The target is an HNH endonuclease.

Target sequence: MGKKMSKRRQAIFDKSNGVCWYCGDPLANVRWHEDHFFPIRRNGDGTCMSPELDVEENKVPSCAPCNKLKSSLPLEIFRDYIYNFIDSLNKYTNQYKFAKRYGQLQENRHPVVFWFEKNKKKVVIPGVNDGSENEANDSVESSNPA

Starting binder sequence: QKAIKSFIEYLEEQAEEFTKDLKFEYKQEVKEADNDEDKKQAKKDVKAEIKEDKKEFMFFMKDYLKRMKEKREEREQ

Predicted starting complex, target first:
Amino acid sequence: MGKKMSKRRQAIFDKSNGVCWYCGDPLANVRWHEDHFFPIRRNGDGTCMSPELDVEENKVPSCAPCNKLKSSLPLEIFRDYIYNFIDSLNKYTNQYKFAKRYGQLQENRHPVVFWFEKNKKKVVIPGVNDGSENEANDSVESSNPA
Amino acid sequence: QKAIKSFIEYLEEQAEEFTKDLKFEYKQEVKEADNDEDKKQAKKDVKAEIKEDKKEFMFFMKDYLKRMKEKREEREQ
Repeated sequence: MGKKMSKRRQAIFDKSNGVCWYCGDPLANVRWHEDHFFPIRRNGDGTCMSPELDVEENKVPSCAPCNKLKSSLPLEIFRDYIYNFIDSLNKYTNQYKFAKRYGQLQENRHPVVFWFEKNKKKVVIPGVNDGSENEANDSVESSNPA
Repeated sequence: QKAIKSFIEYLEEQAEEFTKDLKFEYKQEVKEADNDEDKKQAKKDVKAEIKEDKKEFMFFMKDYLKRMKEKREEREQ
């Protein structure tokens, strides 16, 4: 079945109950990565240039495809990249063009919403973004003017 | 022109940082492996993933950059 994980790696896996932080795909029995939600840079000796981000609080579980596509990029570039996949398919992929031409698929453009956003999960790093954890923003949203 | 070249350099740096971070993660996996066969498999997996990731990342990001330039030029006309 699954390989036994260290307690450290299991704790990361459990942050999303075993699904990819971004796409929501199950991670049990597949290769997954400890993605640094806020990207980091490392020196040649492996030490981090931003030590405040080299913490377990900044690690989220990601499937290999999402980890690769996000790479070390800012989240909003990753989001915009996914949003524009249809344009890339139309430009570079003849099978896609022909499938569309012959009515075998339908394009639908929707905002990209990640699993963690759908499930109201946050990455909170003490001393870095503590102020953005204010639940008052949620109260303001719930002040529905209906 | 200069802002676009700077962004391309930024993306190339981020691809390099991703590779470093992936190698670091795999080194930890090798260290934590229960037996020699799992260590051997992890080392094979990291080599294959790095090779594929570099090619795929650079292809997609260059395409993304071209598309961003095209949208910018359309707005400026």

All structures and outcomes below are computational predictions, and none has been confirmed by experiment.

## Mutant 1: F18Y, E29Q

Binder F18 rests against target N67 and S71, and binder E29 forms a salt bridge with target R31. Together, F18Y and E29Q are predicted to boost binding, and this mutant becomes the working design. The tyrosine keeps the old contacts, including a backbone hydrogen bond to target S72, and adds target K68, while the glutamine only grazes target R9. The wider aromatic contact may outweigh the lost salt bridge, but neither mutation is tested alone.

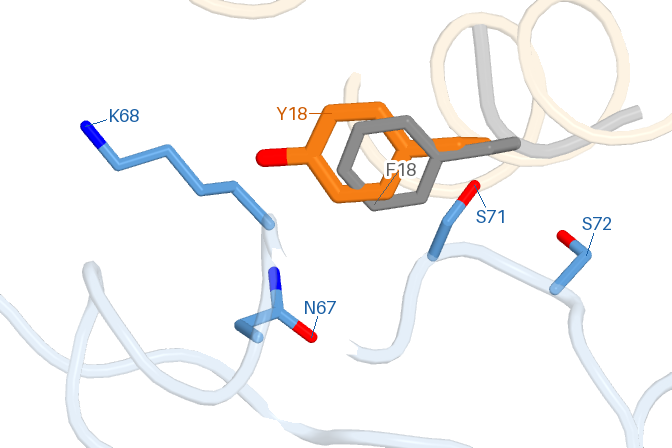
F18Y, with the old side chain in gray, the new one in orange, and target N67, K68, S71 and S72 in blue. Here and below, any dashes link polar atoms that lie close in one sampled model; a bond that most other predictions lack is treated as absent in the text.

## Mutant 2: E32R, F60N, K66R

Binder E32 hydrogen-bonds to target S6 and pairs with target R8, F60 lies against target Y81, and K66 sits near the like-charged target K91. The modelled interface deteriorates sharply, and the working design stands. No reliable binding pose emerges. Charge reversal beside R8 is a plausible cause, as is the loss of aromatic packing on Y81.

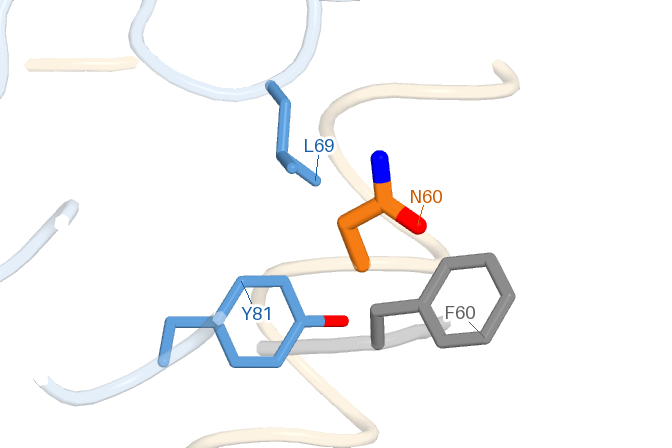
F60N beside target L69 and Y81.

## Mutant 3: E17N, F24A, Y64Q

Binder E17 pairs with target R41 and hydrogen-bonds to the backbone of target R42, which binder F24 also contacts. Binder Y64 meets target I77, D80 and Y81. The predicted effect is positive, and all three mutations are kept.

N17 hydrogen-bonds to target S72 and the backbones of I40 and R42, suggesting that a short amide fits these loops well. A24 still touches R42, and Q64 retains only Y81. Elsewhere, binder Y10 gains contact with target L73 as binder F57 and M61 lose it, so broader repacking may contribute.

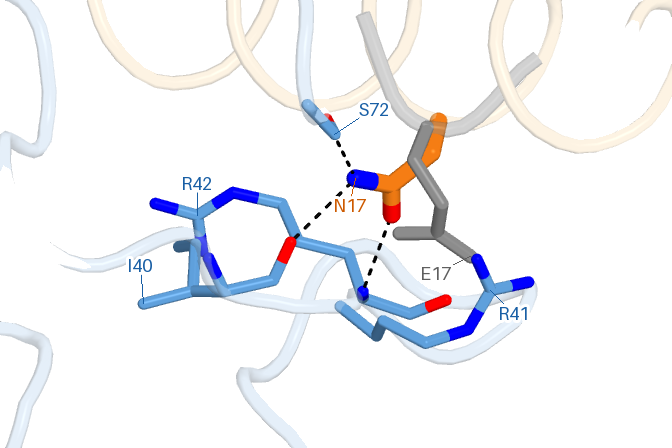
E17N among target I40, R41, R42 and S72.

## Mutant 4: E32I, K66R

Binder E32 engages target S6 and R8, whereas K66 only brushes target Y92. This pair is predicted to diminish binding greatly and is discarded. The binder cannot be placed with confidence. Isoleucine can supply neither the hydrogen bond nor the salt bridge, which makes it the likelier cause, although K66R also appears in mutant 2 and cannot be cleared.

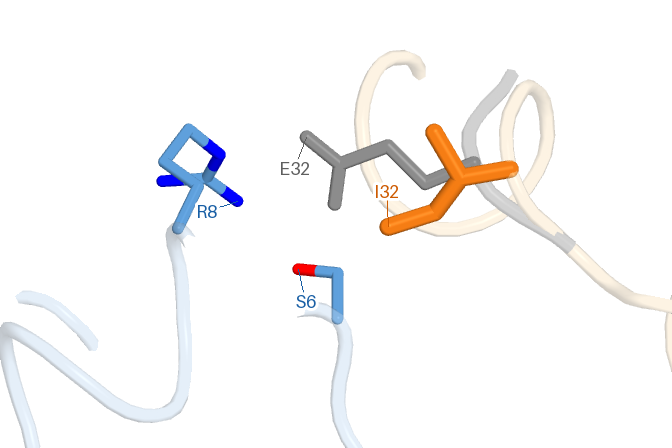
E32I, overlaid on the working design's pose, with target S6 and R8.

## Mutant 5: Q29N, E32F, E56D

Binder Q29 lightly touches target R9, E32 holds target S6 and R8, and E56 forms a salt bridge with target K68. The predicted effect is strongly negative, so nothing carries forward. The new contacts are uncertain because the pose is unreliable. Phenylalanine removes the acid facing R8, and the shorter aspartate may reach K68 less easily.

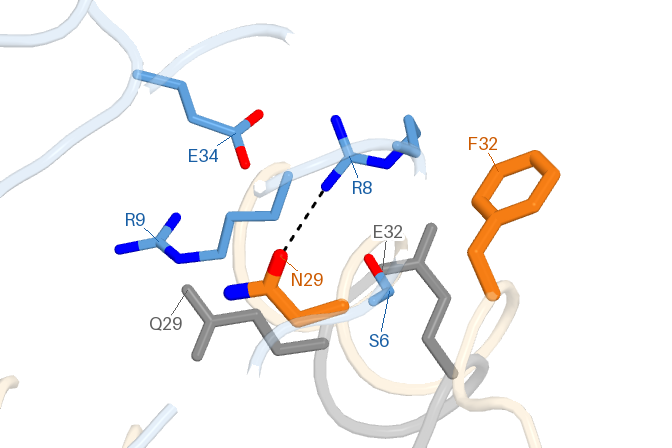
E32F and Q29N near target S6, R8, R9 and E34.

## Mutant 6: A24W, E25L, D53G

Binder A24 touches target R42, and D53 pairs with target K68. Binder E25 pairs with target R9 and hydrogen-bonds to target H33 and the E34 backbone. With these mutations the modelled interface deteriorates severely, and they are dropped. No dependable pose remains. Lost polar contacts, crowding by tryptophan and a helix loosened by glycine could each contribute.

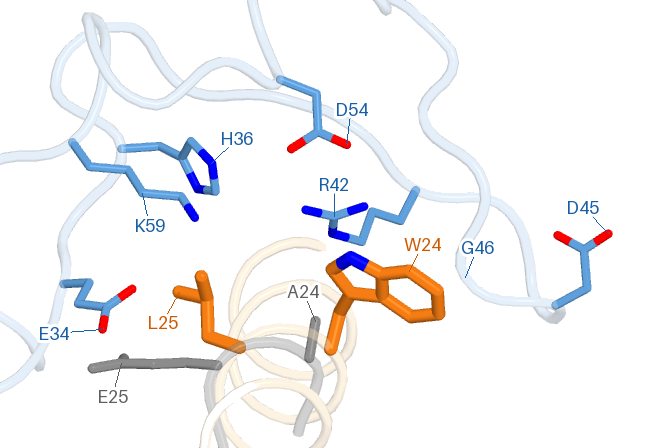
E25L and A24W with nearby target residues, including E34, H36, R42 and K59.

## Mutant 7: K20L, F57L, K66N

Binder K20 lies along target R42 and N43, hydrogen-bonding to the R42 backbone. F57 has no consistent partner, and K66 skims target Y92. The combination is predicted to boost binding and becomes the working design.

L20 settles against target R42 and G44, while L57 and N66 make only marginal contacts. Binder E13 gains a salt bridge to target R41. Removing positive charge beside this arginine-bearing loop, while preserving packing, may explain the gain.

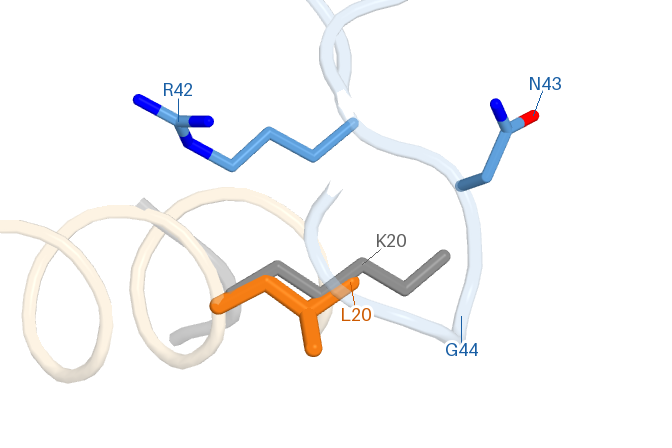
K20L against target R42, N43 and G44.

## Mutant 8: E32N, E49Y, R67H

All three binder residues form salt bridges: E32 with target R8, E49 with target R31, and R67 with target D80. The predicted effect is negative, leaving the working design unchanged. N32 scarcely reaches target S6, Y49 leans on R31, and H67 meets target N84. Trading charge pairs for neutral contacts probably accounts for the decline, even though binder D53 picks up R31.

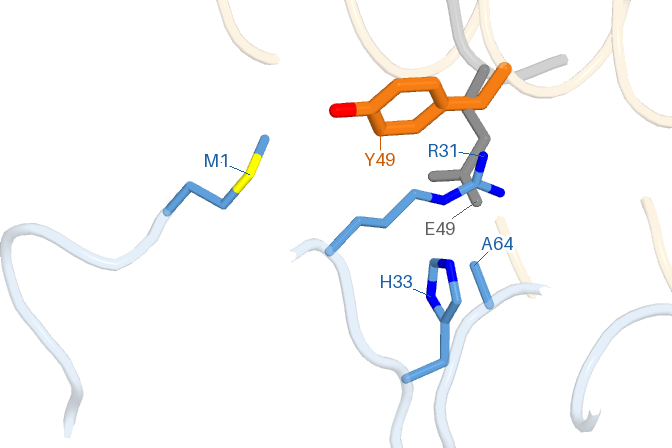
E49Y with target M1, R31, H33 and A64.

## Mutant 9: L20G, E32D, E49D

Binder L20 covers target R42 and G44, E32 engages target S6 and R8, and E49 links target R31 and H33. The modelled interface deteriorates, and the mutant is set aside. Both aspartates keep their salt bridges, but D49 loses H33 and glycine hardly contacts R42. Binder A24 also leaves R42, and D21 loses its hydrogen bond to target H36. A looser fit around the R42 loop is a likely explanation.

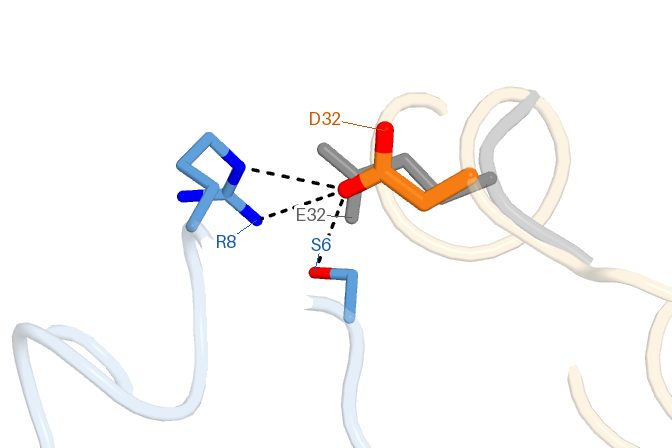
E32D facing target S6 and R8.

## Mutant 10: Q28R, E49S

Binder Q28 just reaches target R8, while E49 bonds with target R31 and H33. These mutations are predicted to diminish binding and are not retained. R28 pairs with target E34 but lies close to target R8, R42 and K59, and S49 hydrogen-bonds to R31. Repulsion within that basic cluster seems the likelier cost, since binder D53 takes over the salt bridge to R31.

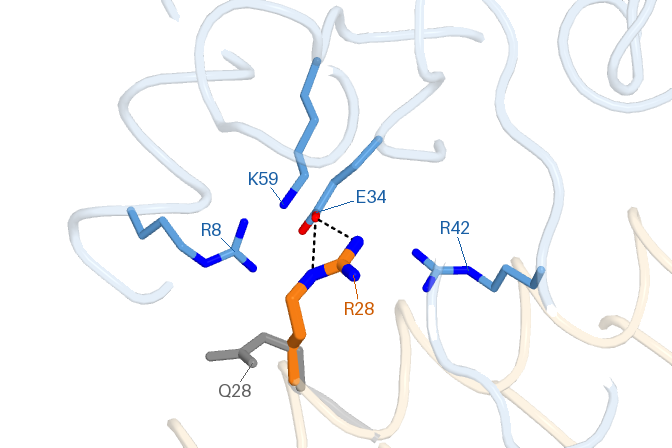
Q28R amid target R8, E34, R42 and K59.

## Mutant 11: Y18R, L20Q, Q29D

Binder Y18 sits against target N67, K68 and S71, L20 against target R42 and G44, and Q29 against target M1 and R9. A large negative effect is predicted, and the working design stays.

R18 hydrogen-bonds to N67 but leaves S71, Q20 keeps the leucine's partners, and D29 pairs with target R31. Other binder residues lose contacts with target H33, H36 and L73. Replacing a ring with a flexible cation beside K68 may unsettle the first helix.

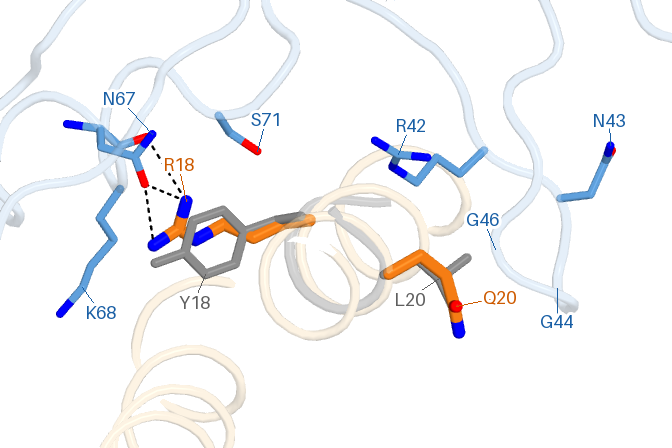
Y18R and L20Q with target residues including R42, G44, N67, K68 and S71.

## Mutant 12: Y10M, Y18L

Binder Y10 contacts target L73, and Y18 spans target N67, K68 and S71. Replacing both is predicted to diminish binding, so the tyrosines stay. M10 finds no stable partner, and L18 retains only K68. The hydrogen bonds from binder N17 to target S72 and from binder D21 to target H36 also disappear. The aliphatic side chains probably cover these surfaces less well than rings do.

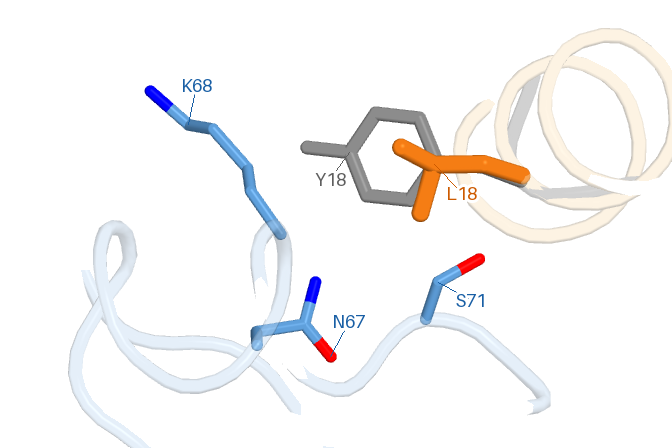
Y18L beside target N67, K68 and S71.

## Mutant 13: L20E, F60A

Binder L20 lies on target R42 and G44, and F60 now rests on target L69. The modelled interface deteriorates, and neither mutation is kept. E20 touches R42 without forming a salt bridge and loses G44. A60 contacts target Y81, partly through a backbone hydrogen bond. Reduced hydrophobic packing at either site could explain the result.

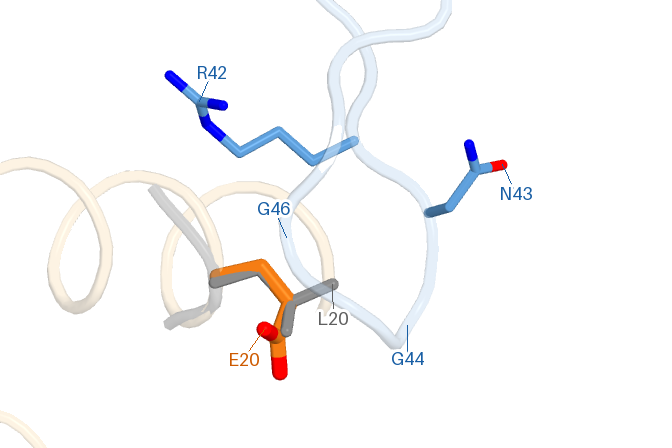
L20E near target R42, N43, G44 and G46.

## Mutant 14: L20A, D21N, E49D

Binder L20 touches target R42 and G44, D21 bonds with target H36 and R42, and E49 with target R31 and H33. Predicted binding is essentially unchanged, and the working design is retained. A20 still contacts R42, and D49 still pairs with R31. N21 hydrogen-bonds to R42 and meets target I40. Gains elsewhere, including a salt bridge from binder D53 to R31, may offset the bonds lost.

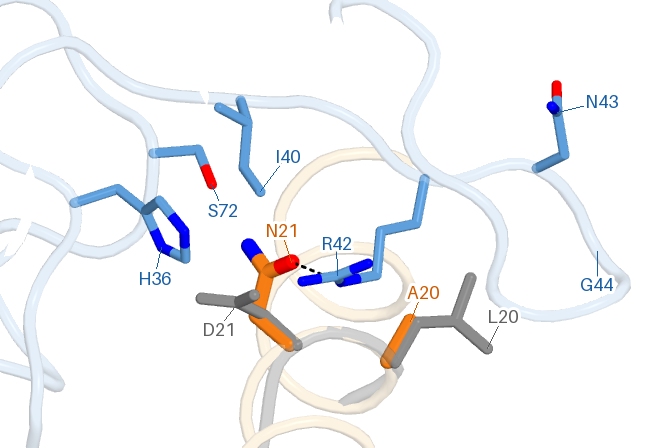
D21N and L20A with target residues including H36, I40, R42 and G44.

## Mutant 15: Q29S, E49A

Binder Q29 lies against target M1 and R9, and E49 bridges target R31 and H33. The predicted effect is roughly neutral, and the mutations are not adopted. S29 makes no lasting contact, and A49 only grazes R31. The original side chains therefore appear dispensable, although a regained hydrogen bond from binder E70 to target Y92 may mask a cost.

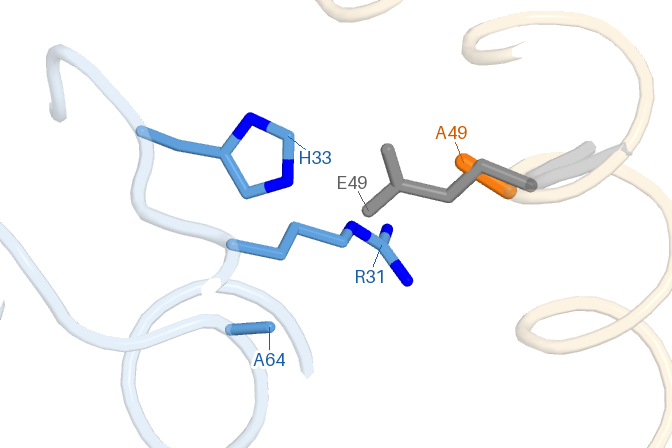
E49A near target R31, H33 and A64.

## Mutant 16: E49S, D63I, Q64K

Binder E49 engages target R31 and H33, D63 brushes target S88 and Y92, and Q64 hydrogen-bonds to target Y81. The modelled interface improves, giving a new working design.

I63 packs against target F85, and K64 lies along Y81 while hydrogen-bonding to the backbone of target L69. S49 largely withdraws from R31, which pairs with binder D53 instead. The gain plausibly comes from the new hydrophobic contact and the lysine's longer reach, though their shares cannot be separated.

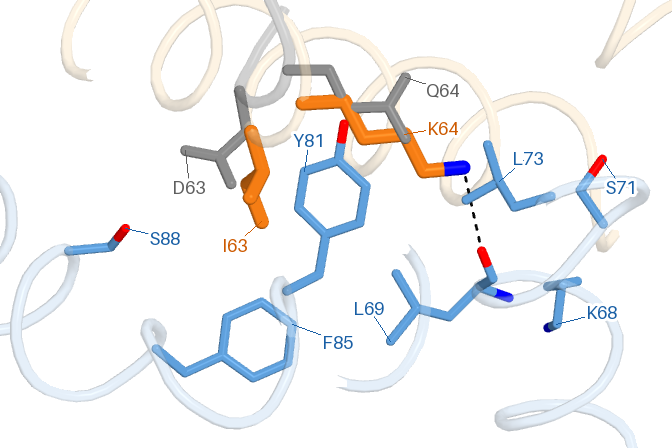
Q64K and D63I with target residues including L69, Y81, F85 and S88.

## Mutant 17: Y18F, F60V

Binder Y18 contacts target N67 and K68, and F60 contacts target K68 and L69. The pair is predicted to boost binding and is carried forward. F18, the starting residue, lies on target N67 and S71, while V60 keeps both partners. Binder D21, L22 and D38 gain contacts with target I40, K68 and K4, respectively, as a few others lapse.

The smaller side chains may let the helices settle differently. Since the swap at position 18 accompanies a gain in both directions, the ring probably matters more than the hydroxyl.

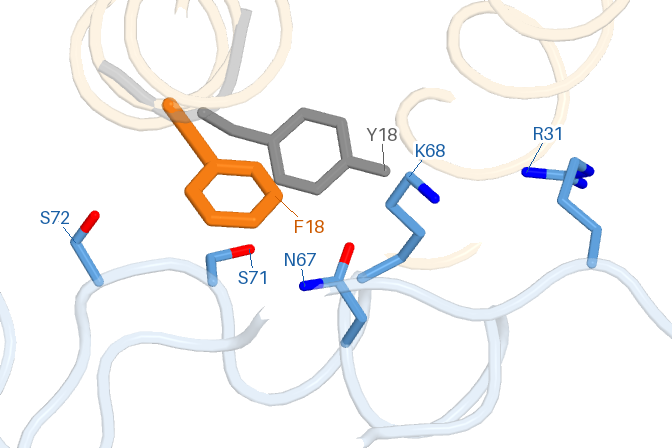
Y18F with target R31, N67, K68, S71 and S72.

## Mutant 18: F18L, E56N

Binder F18 rests on target N67 and S71, and E56 now pairs with both target R31 and K68. The predicted effect is strongly negative, and the working design stands. No trustworthy pose is available to show new contacts. Losing the ring, the acid between the basic residues, or both is the presumed cause.

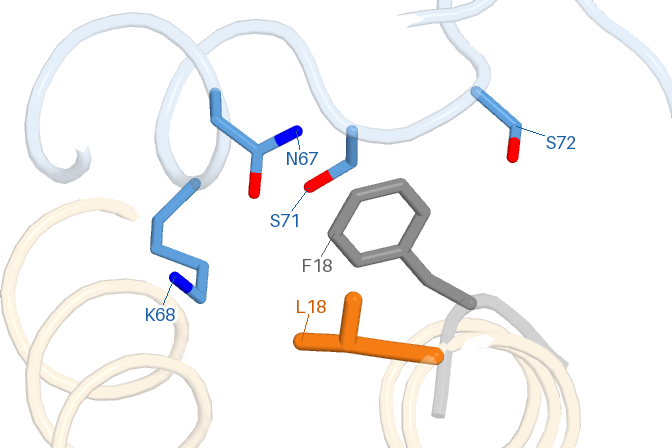
F18L, superimposed on the working design's pose, with target N67, K68, S71 and S72.

## Mutant 19: E56W, E70R

Binder E56 bridges target R31 and K68, while E70 hydrogen-bonds to target S88 and touches target Y92. The modelled interface deteriorates greatly, and the mutant is rejected. W56 lies against target P65 and K68, and R70 pairs with target D87 while contacting K91 and Y92. Binder K64 loses its hold on target L69. The new contacts apparently cannot make up for this loss and the missing salt bridges at position 56.

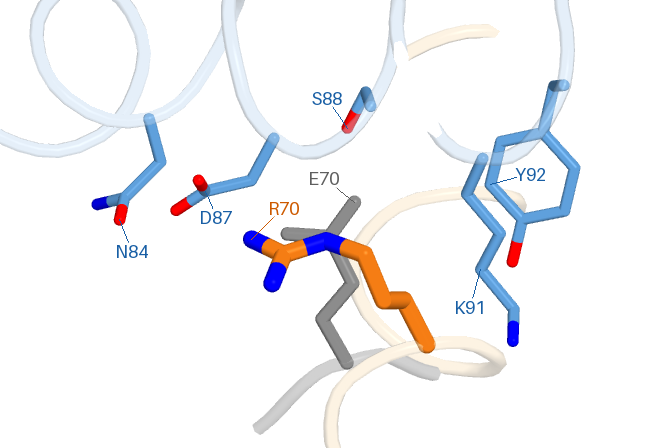
E70R among target N84, D87, S88, K91 and Y92.

## Final design and target preferences

Mutant 17 is the best design overall, with a confidently modelled interface and predicted binding far better than at the start. It carries E17N, K20L, F24A, E29Q, E49S, F57L, F60V, D63I, Y64K and K66N.

Final binder sequence: QKAIKSFIEYLEEQAENFTLDLKAEYKQQVKEADNDEDKKQAKKDVKASIKEDKKELMFVMKIKLNRMKEKREEREQ

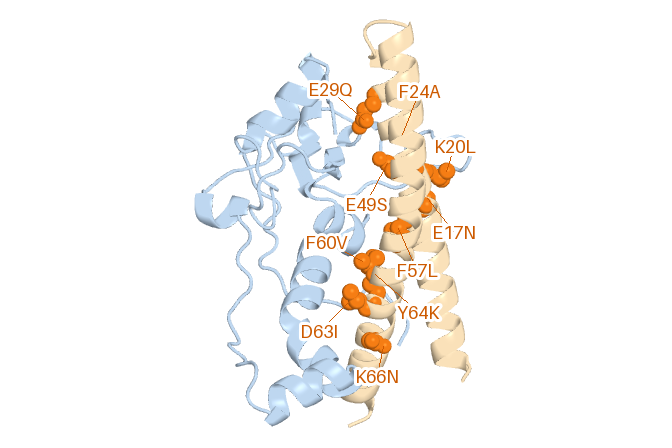
The final complex, with the target in pale blue, the binder in pale orange, and side chains that differ from the start as orange spheres.

The predictions favor a binder that meets this target's basic surface with acids, although every mutant combines mutations and individual roles remain inferred. On the first helix, E25 pairs with target R9 and E32 with target R8. On the second, D53 and E56 share target R31 and K68. Every mutant that replaces one of these acids fares worse, even with aspartate at 32 or 56. The acid at 49 appears dispensable, and asparagine is tolerated in place of D21 in the one combination tried.

Around these charges, the predictions favor an aromatic ring at binder position 18 against target N67 and S71, a short amide at 17 for the target R42 backbone, and a nonpolar side chain at 20, leucine or perhaps alanine, against the same loop. On the second helix they favor valine at 60 against target K68 and L69, isoleucine at 63 against target F85, and lysine at 64 reaching the L69 backbone.

They disfavor positive charge at binder positions 18, 28 and 32, leucine in place of the ring at 18, glycine, glutamine or glutamate at 20, and alanine or asparagine at 60.